Side-chain substitutions in a minibinder against ribosome-binding factor A

The surface covered by the starting binder lay mainly along the C-terminal helix of ribosome-binding factor A from Chlorobiaceae, where charged residues flank a hydrophobic stripe. The binder was a 67-residue chain with two helices. Every structure and binding outcome described here came from computation rather than experiment.

Target sequence: MSRRTEKVASLLQQELGAILEKEYPRGGPLLTVVDVKVTADLGLARAYVSIIGSEEQRTAAMEFLRDETKNIRHILSTRIRHQFRRIPELEFFEDRLFEQANRIEELLRSVRKDDGDNA

Starting binder: MSRRERRRKLRLIYKEIQEFYSENMKRVEKLKKQADSEFGYRLYKRYLRLVKRYTRSAMRRLRELMQ

Computed backbone of the complex, before any changes:
Amino acid sequence: MSRRTEKVASLLQQELGAILEKEYPRGGPLLTVVDVKVTADLGLARAYVSIIGSEEQRTAAMEFLRDETKNIRHILSTRIRHQFRRIPELEFFEDRLFEQANRIEELLRSVRKDDGDNA
Amino acid sequence: MSRRERRRKLRLIYKEIQEFYSENMKRVEKLKKQADSEFGYRLYKRYLRLVKRYTRSAMRRLRELMQ
């Protein structure tokens, strides 16, 4: 990976993180941009997002990102236009590093649910 | 759920929390090494805080279930 693509990926990771912190609805799951990979031609940026929450919350968060991709890209362009002639297209993917947290939440909920039902 | 099944699940949850912490601390160290600006250090620290905060919360909830 070239030094230029590495610098672009790092900048985008920082900027997308800041944008999502402000734009994602409060009270939702914890959402973190953990990695960004940029194609060599700088035309496409793939952002990997870690989401800590229930399966339903993860699904809703990914739907939000897909629905808001154009708006997020627009906000990104206004923040960094002076550094780039053309802003990459954006794609969002769920990062699996926090998948264990989602499994932990399901396991905790299953034990608590059984206790609440009283055997 | 039987007492034995419950105990097995609680041990599994403990293992999963430890794995979560271990794996995500590797990501924290990578972010720390990559940080070369104030914004980069802020991102690293935010991720570290999230990992530690979640781990403490999950461990607390696990201990409550063990009582």
């Amino acid at each position: 990976m070239s030094r230029r693509t590495e610098k672009v990926a790092s900048l985008l990771q920082q900027e997308l993180g800041a944008i999502l912190e402000k734009e994602y609805p409060r009270g939702g799951p914890l959402l973190t941009v953990v990695d960004v990979k940029v194609t060599a031609d700088l035309g496409l940026a793939r952002a990997y997002v870690s989401i800590i929450g229930s399966e339903e919350q993860r699904t809703a968060a990914m739907e939000f990102l897909r629905d808001e991709t154009k708006n997020i890209r627009h906000i990104l362009s206004t923040r960094i236009r002076h550094q780039f002639r053309r802003i990459p297209e954006l794609e969002f993917f769920e990062d699996r590093l926090f998948e264990q947290a989602n499994r932990i939440e399901e396991l905790l909920r299953s034990v608590r649910k059984d206790d609440g039902d009283n055997a | 759920m039987s007492r034995r099944e419950r105990r097995r699940k609680l041990r599994l949850i403990y293992k999963e929390i430890q794995e979560f912490y271990s794996e995500n601390m590797k990501r924290v160290e990578k972010l720390k090494k990559q940080a070369d600006s104030e914004f980069g250090y802020r991102l690293y620290k935010r991720y570290l805080r999230l990992v530690k905060r979640y781990t403490r919360s999950a461990m607390r909830r696990l201990r409550e279930l063990m009582q």

Binder residues L10, I13, I17 and L65 lay along the stripe formed by target I104, L107, L108 and V111. Beside it, binder R6, E16 and R61 formed salt bridges with target D115, R103 and E105, respectively. Each candidate was made from, and compared with, the best design so far, termed the incumbent. All substitutions were in the binder.

1. F39L/R61E altered the second helix, where F39 had touched target A18, and R61 had met target E105 and L108. With the pair introduced, binding was predicted to improve, and the candidate became the incumbent. The binder shifted: L39 grazed target L30, while E61 kept target L108 and formed a salt bridge with target R112. Binder F20 and N24 gained contact with target Q100, and binder L31 with target V34. The broader footprint may explain the gain, although neither substitution was tested alone.

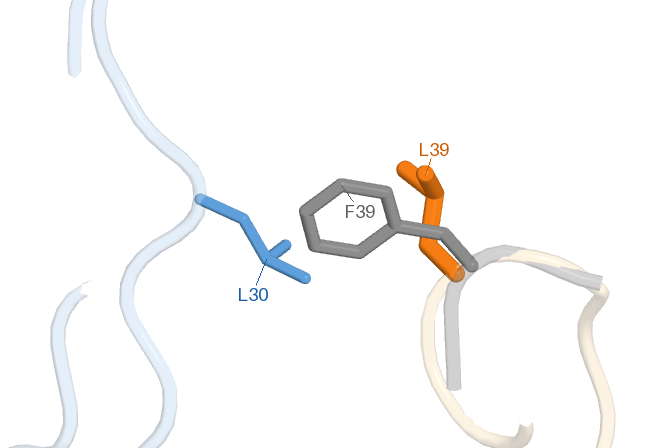
F39L near target L30, with the old side chain in gray, the new one in orange and the target's residues in blue. Only one of the repeated predictions is pictured each time, with dashes for its possible hydrogen bonds; only those that persist from model to model count as bonds in the text.

2. L10V/R27Y replaced L10, which lay against target V111, and R27, which touched target V34 and paired with target D35 and D95. The variant was modelled as binding more loosely. In a shifted pose, V10 had no stable partner and Y27 rested on target R96. Either the shorter hydrophobic side chain or the lost positive charge could have been responsible.

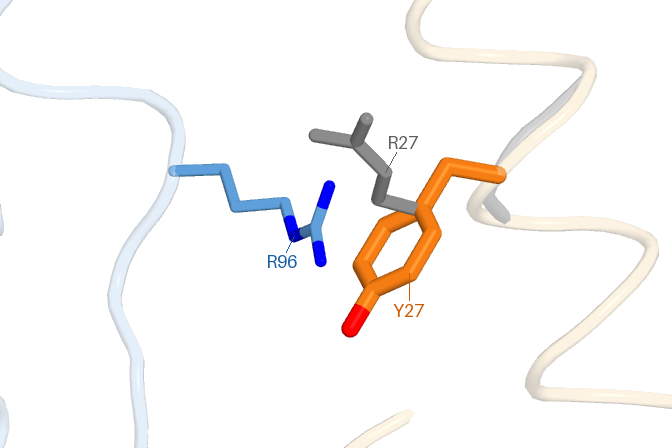
R27Y beside target R96.

3. L10W/Y47W enlarged L10, next to target V111, and Y47, which hydrogen-bonded to target D95 and touched target L97. There was reason to expect far weaker binding. The binder could not be placed reliably, so crowding by the bulky tryptophans remained only a conjecture.

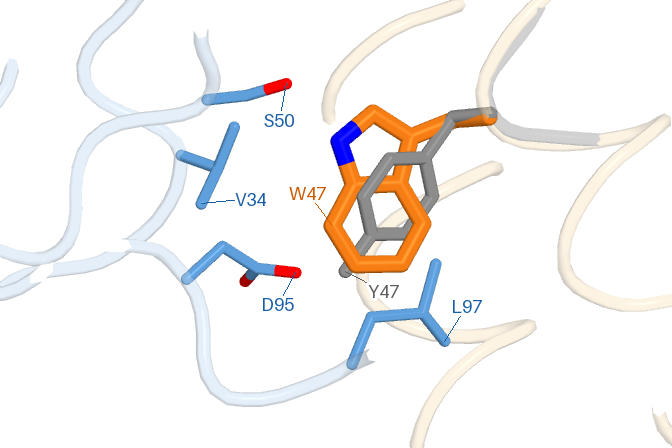
Y47W with target V34, S50, D95 and L97.

4. Y47K/L50S changed two second-helix residues that covered target L97, with Y47 also bonding to target D95. Under these substitutions, the predicted interface became weaker. K47 formed a salt bridge with target D95, while binder S50 made no lasting contact. The new charge pair apparently could not make up for lost hydrophobic cover.

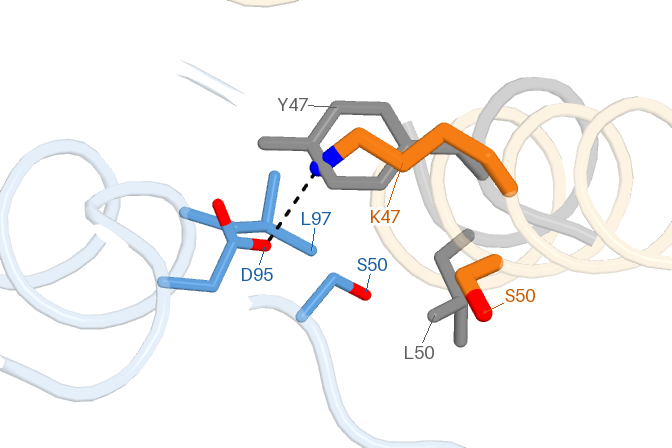
Y47K/L50S with target S50, D95 and L97.

5. L31Y put an aromatic ring in place of a first-helix leucine resting on target V34. Judged against the incumbent, the candidate's computed hold was looser. Y31 kept that contact and also reached target D35, so the contacts alone did not explain the decline.

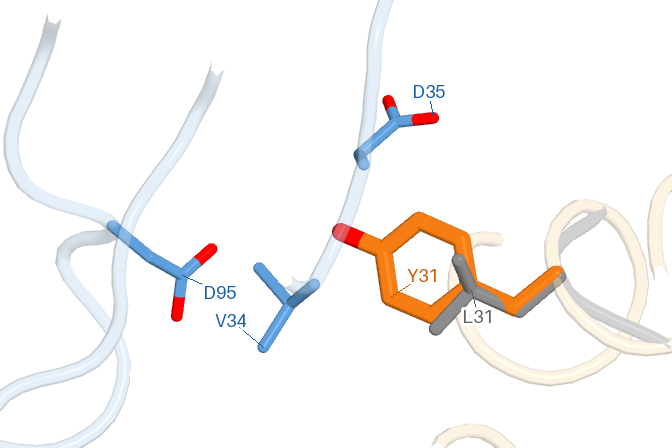
L31Y near target V34, D35 and D95.

6. R27K exchanged the first-helix arginine that met target V34, D35 and D95 for another basic residue. Benchmarked against the incumbent, the candidate ranked far higher for predicted binding and replaced it. K27 retained target V34 and the salt bridge to target D95, while binder L31 reached target T32 and binder Q34 hydrogen-bonded to target S10. The slimmer lysine may have let this end of the helix settle more closely.

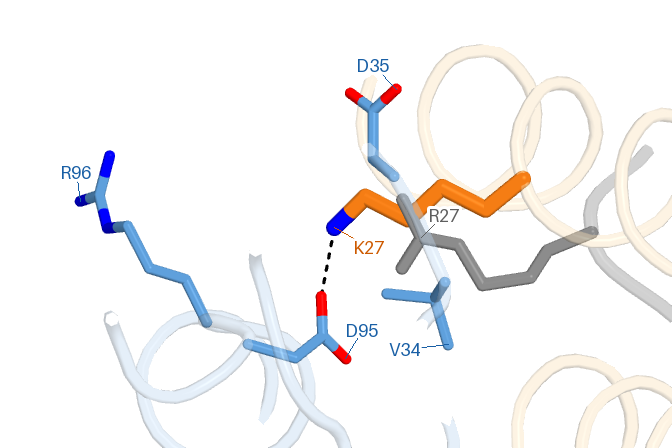
R27K among target V34, D35, D95 and R96.

7. I13Y/Y47T altered I13, which lay on target L107 and L108, and Y47, which by then contacted target V34, S50, D95 and L97. Introducing both was predicted to weaken binding greatly. No dependable arrangement of the complex emerged. Tyrosine may have crowded the stripe, or threonine may have left a gap at position 47.

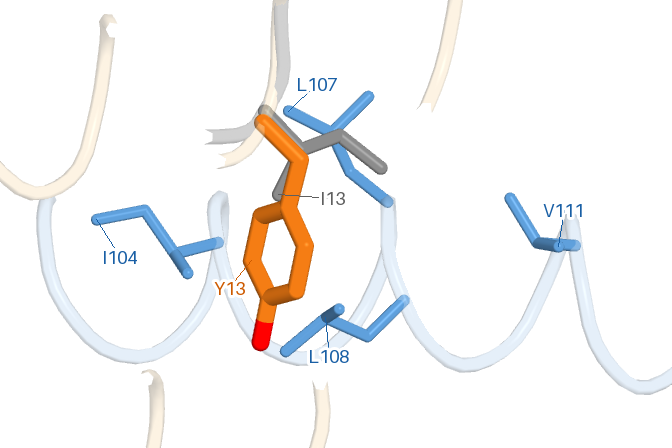
I13Y with target I104, L107, L108 and V111.

8. K30I replaced a first-helix lysine that formed a salt bridge with target D35. Once altered, the binder was expected to bind much more loosely. I30 only brushed target Q13, and binder Q34 lost its contacts with target S10 and Q13. The charge pair had probably anchored this stretch of helix.

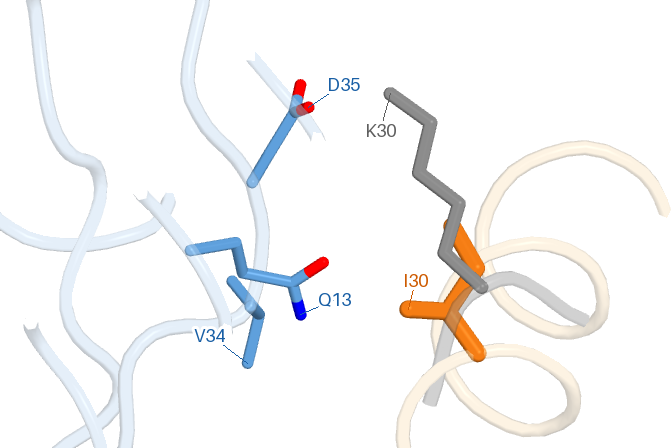
K30I near target Q13, V34 and D35.

9. K27R/E64M restored arginine where lysine had met target V34 and D95, and replaced E64, which had no regular target partner. The modelling gave reason to expect much weaker binding. R27 kept the lysine's partners and M64 stayed unengaged, but binder L31 lost target T32. Given the sixth candidate, arginine was the likelier cause.

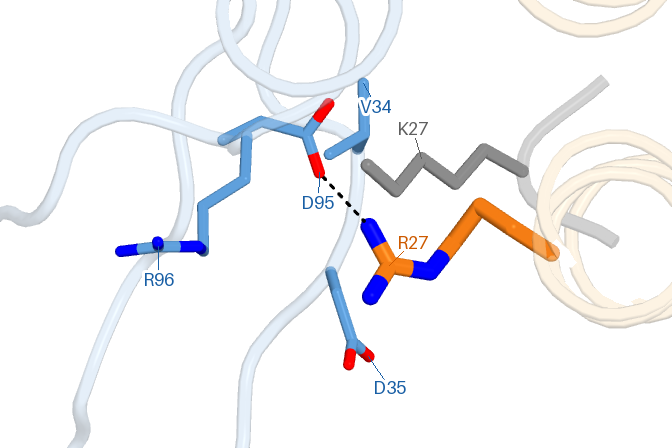
K27R among target V34, D35, D95 and R96.

10. R6K/K27W changed R6, paired with target D115, and K27, which engaged target V34 and D95. Under this pair, the modelled interface became far weaker. K6 preserved its salt bridge, but the binder shifted, W27 moved onto target F93, and binder K30 and L31 lost their partners on the target strand. A large neutral ring probably suited this acidic patch poorly, although its effect was not isolated.

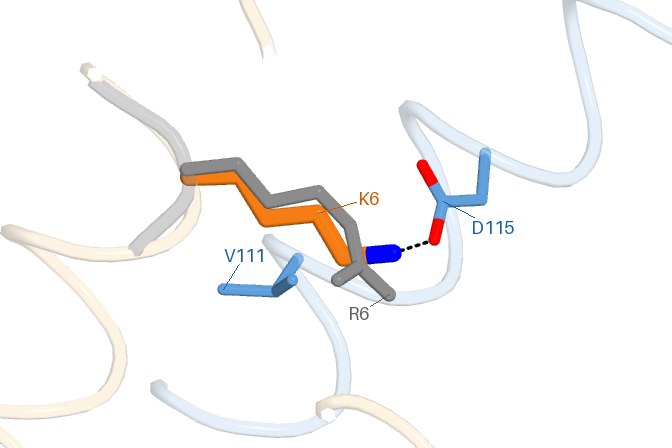
R6K beside target V111 and D115.

11. N24L replaced a first-helix asparagine that touched target L97 and hydrogen-bonded to target Q100. Relative to the incumbent, the predicted hold was far looser. The variant's position was too uncertain to assign contacts. Leucine is similar in size but has no side-chain hydrogen-bonding group, which suggested that the amide mattered.

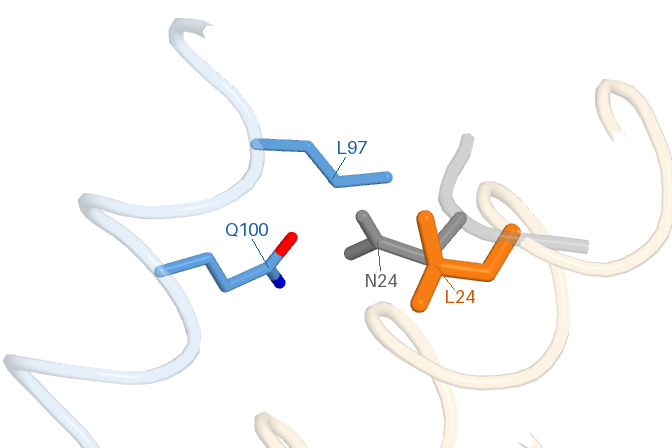
N24L with target L97 and Q100.

12. Q34N/R42L shortened Q34, which bonded to target S10 and touched target Q13, and replaced R42, which lacked a consistent contact. The candidate ranked about equally with the incumbent for predicted binding and was not retained. N34 lay against target Q14 and L42 remained free, suggesting that the bonds to target S10 were dispensable.

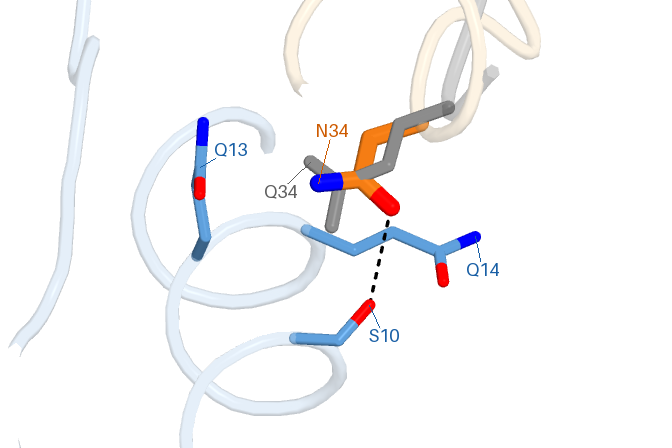
Q34N near target S10, Q13 and Q14.

13. D36K reversed the charge of a loop residue that grazed target Q14. With it introduced, binding was predicted to stay about the same, and the incumbent stood. K36 found no stable partner, as might be expected at a peripheral position.

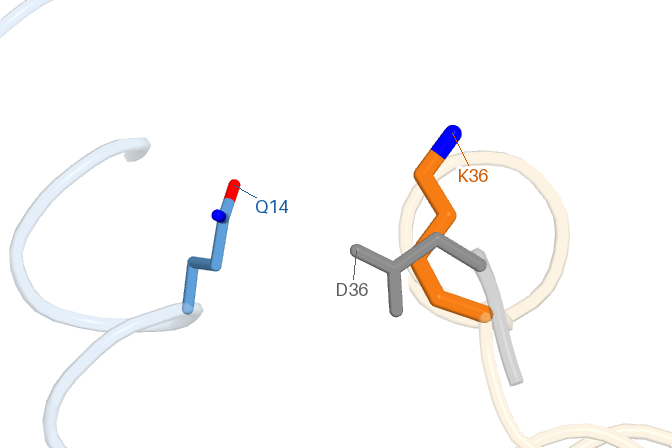
D36K beside target Q14.

14. E16D shortened a first-helix glutamate that, in the incumbent, only skimmed target R103, I104 and L107. The variant was computed to bind much as before and was set aside. D16 still brushed the latter two residues, so there had probably been little to lose.

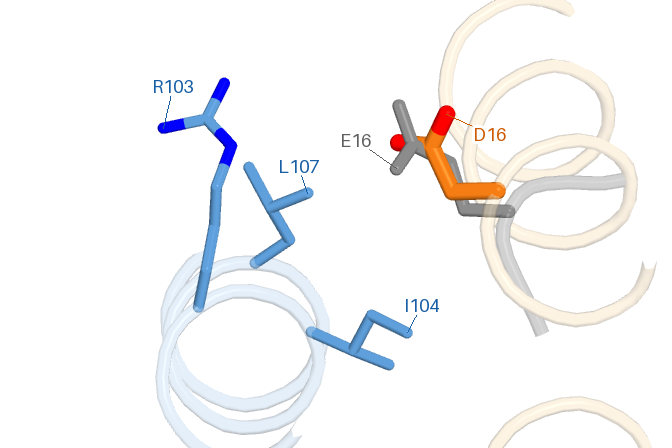
E16D with target R103, I104 and L107.

15. Y47M/E64Y replaced the tyrosine spanning target V34, S50, D95 and L97, together with the unengaged E64. There were grounds to expect far weaker binding. M47 kept only target L97, Y64 found no partner, and binder E23 gained a hydrogen bond to target Q100. Loss of the ring and hydroxyl at position 47 was the likelier cause, though an effect of Y64 could not be excluded.

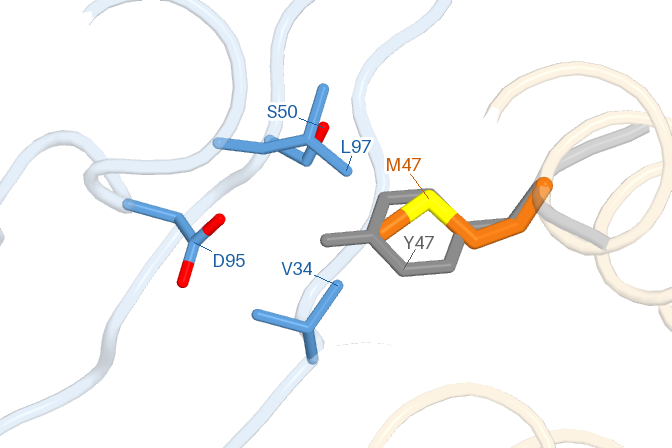
Y47M among target V34, S50, D95 and L97.

16. E23V changed a first-helix glutamate in marginal contact with target Q100. Under this substitution, the predicted interface became neither clearly stronger nor weaker, and the incumbent remained. V23 made no persistent contact, suggesting that the position contributed little.

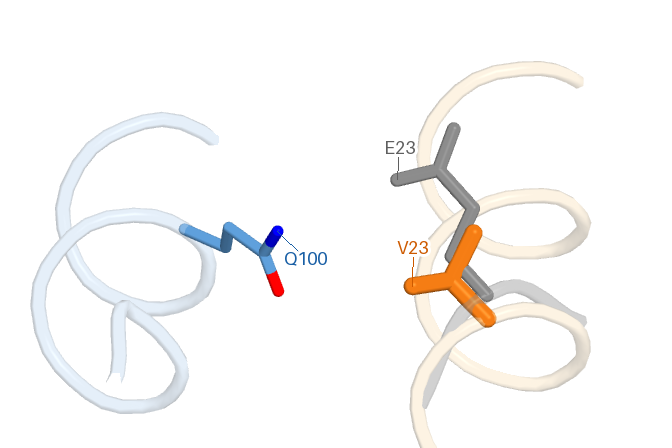
E23V beside target Q100.

17. I17V trimmed a first-helix isoleucine lying on target I104. Judged against the incumbent, the modelled hold was about as firm, and the substitution was not kept. V17 still reached target I104, apparently preserving enough hydrophobic contact, although binder Q34 lost a hydrogen bond to target S10.

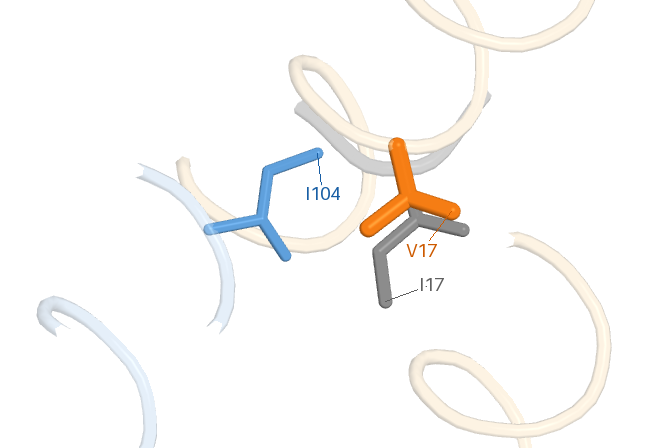
I17V beside target I104.

18. L43G/R46W altered the second helix, where L43 had rested on target L30 and T32, and R46 on target I52. Benchmarked against the incumbent, the candidate ranked higher for predicted binding and succeeded it. G43 scarcely reached the leucine's partners, W46 lay on target I52, and binder S37 gained a hydrogen bond to target E21. Tryptophan may have covered the isoleucine better while glycine made room, but their contributions were not separated.

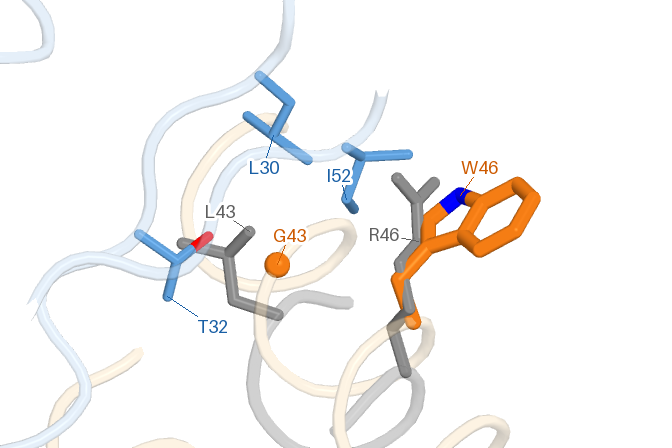
L43G/R46W with target L30, T32 and I52.

The best design overall carried R27K/F39L/L43G/R46W/R61E and ranked far above the start for predicted binding, with a confidently modelled interface.

Final binder: MSRRERRRKLRLIYKEIQEFYSENMKKVEKLKKQADSELGYRGYKWYLRLVKRYTRSAMRELRELMQ

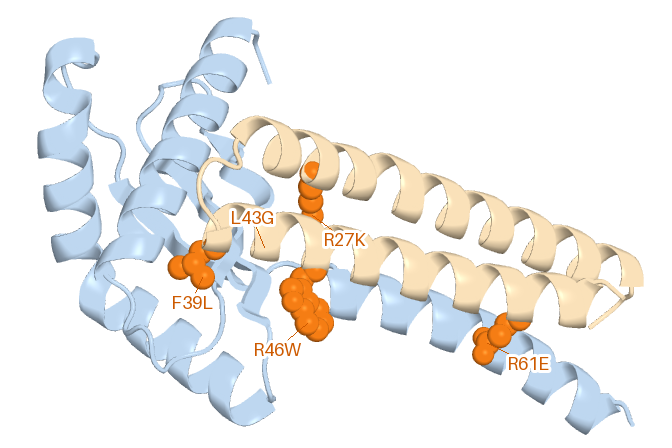
The final complex, with the target in pale blue, the binder in pale orange and side chains that differ from the start as orange spheres.

The predictions favored a binder that covered both the target's C-terminal helix and the neighboring strands. Along the helix, the best design placed aliphatic side chains at binder positions 10, 13, 17, 62 and 65, with R6 and E61 paired to target D115 and R112. Binder F20, L50, V51 and Y54 surrounded target L97, and the amide of binder N24 bonded to target Q100. Toward the strands, the favored residues were lysines at 27 and 30 facing target D95 and D35, leucine at 31, tyrosine at 47, and tryptophan at 46 together with glycine at 43.

Binder positions 16, 17, 23, 34, 36 and 42 tolerated the substitutions tried. The predictions argued against arginine at 27, tyrosine at 31, and hydrophobic replacements at 24 or 30. On the less direct evidence of paired substitutions, they also favored keeping Y47 and L50, leaving positions 10 and 13 at their original size, and avoiding aromatic rings at 27.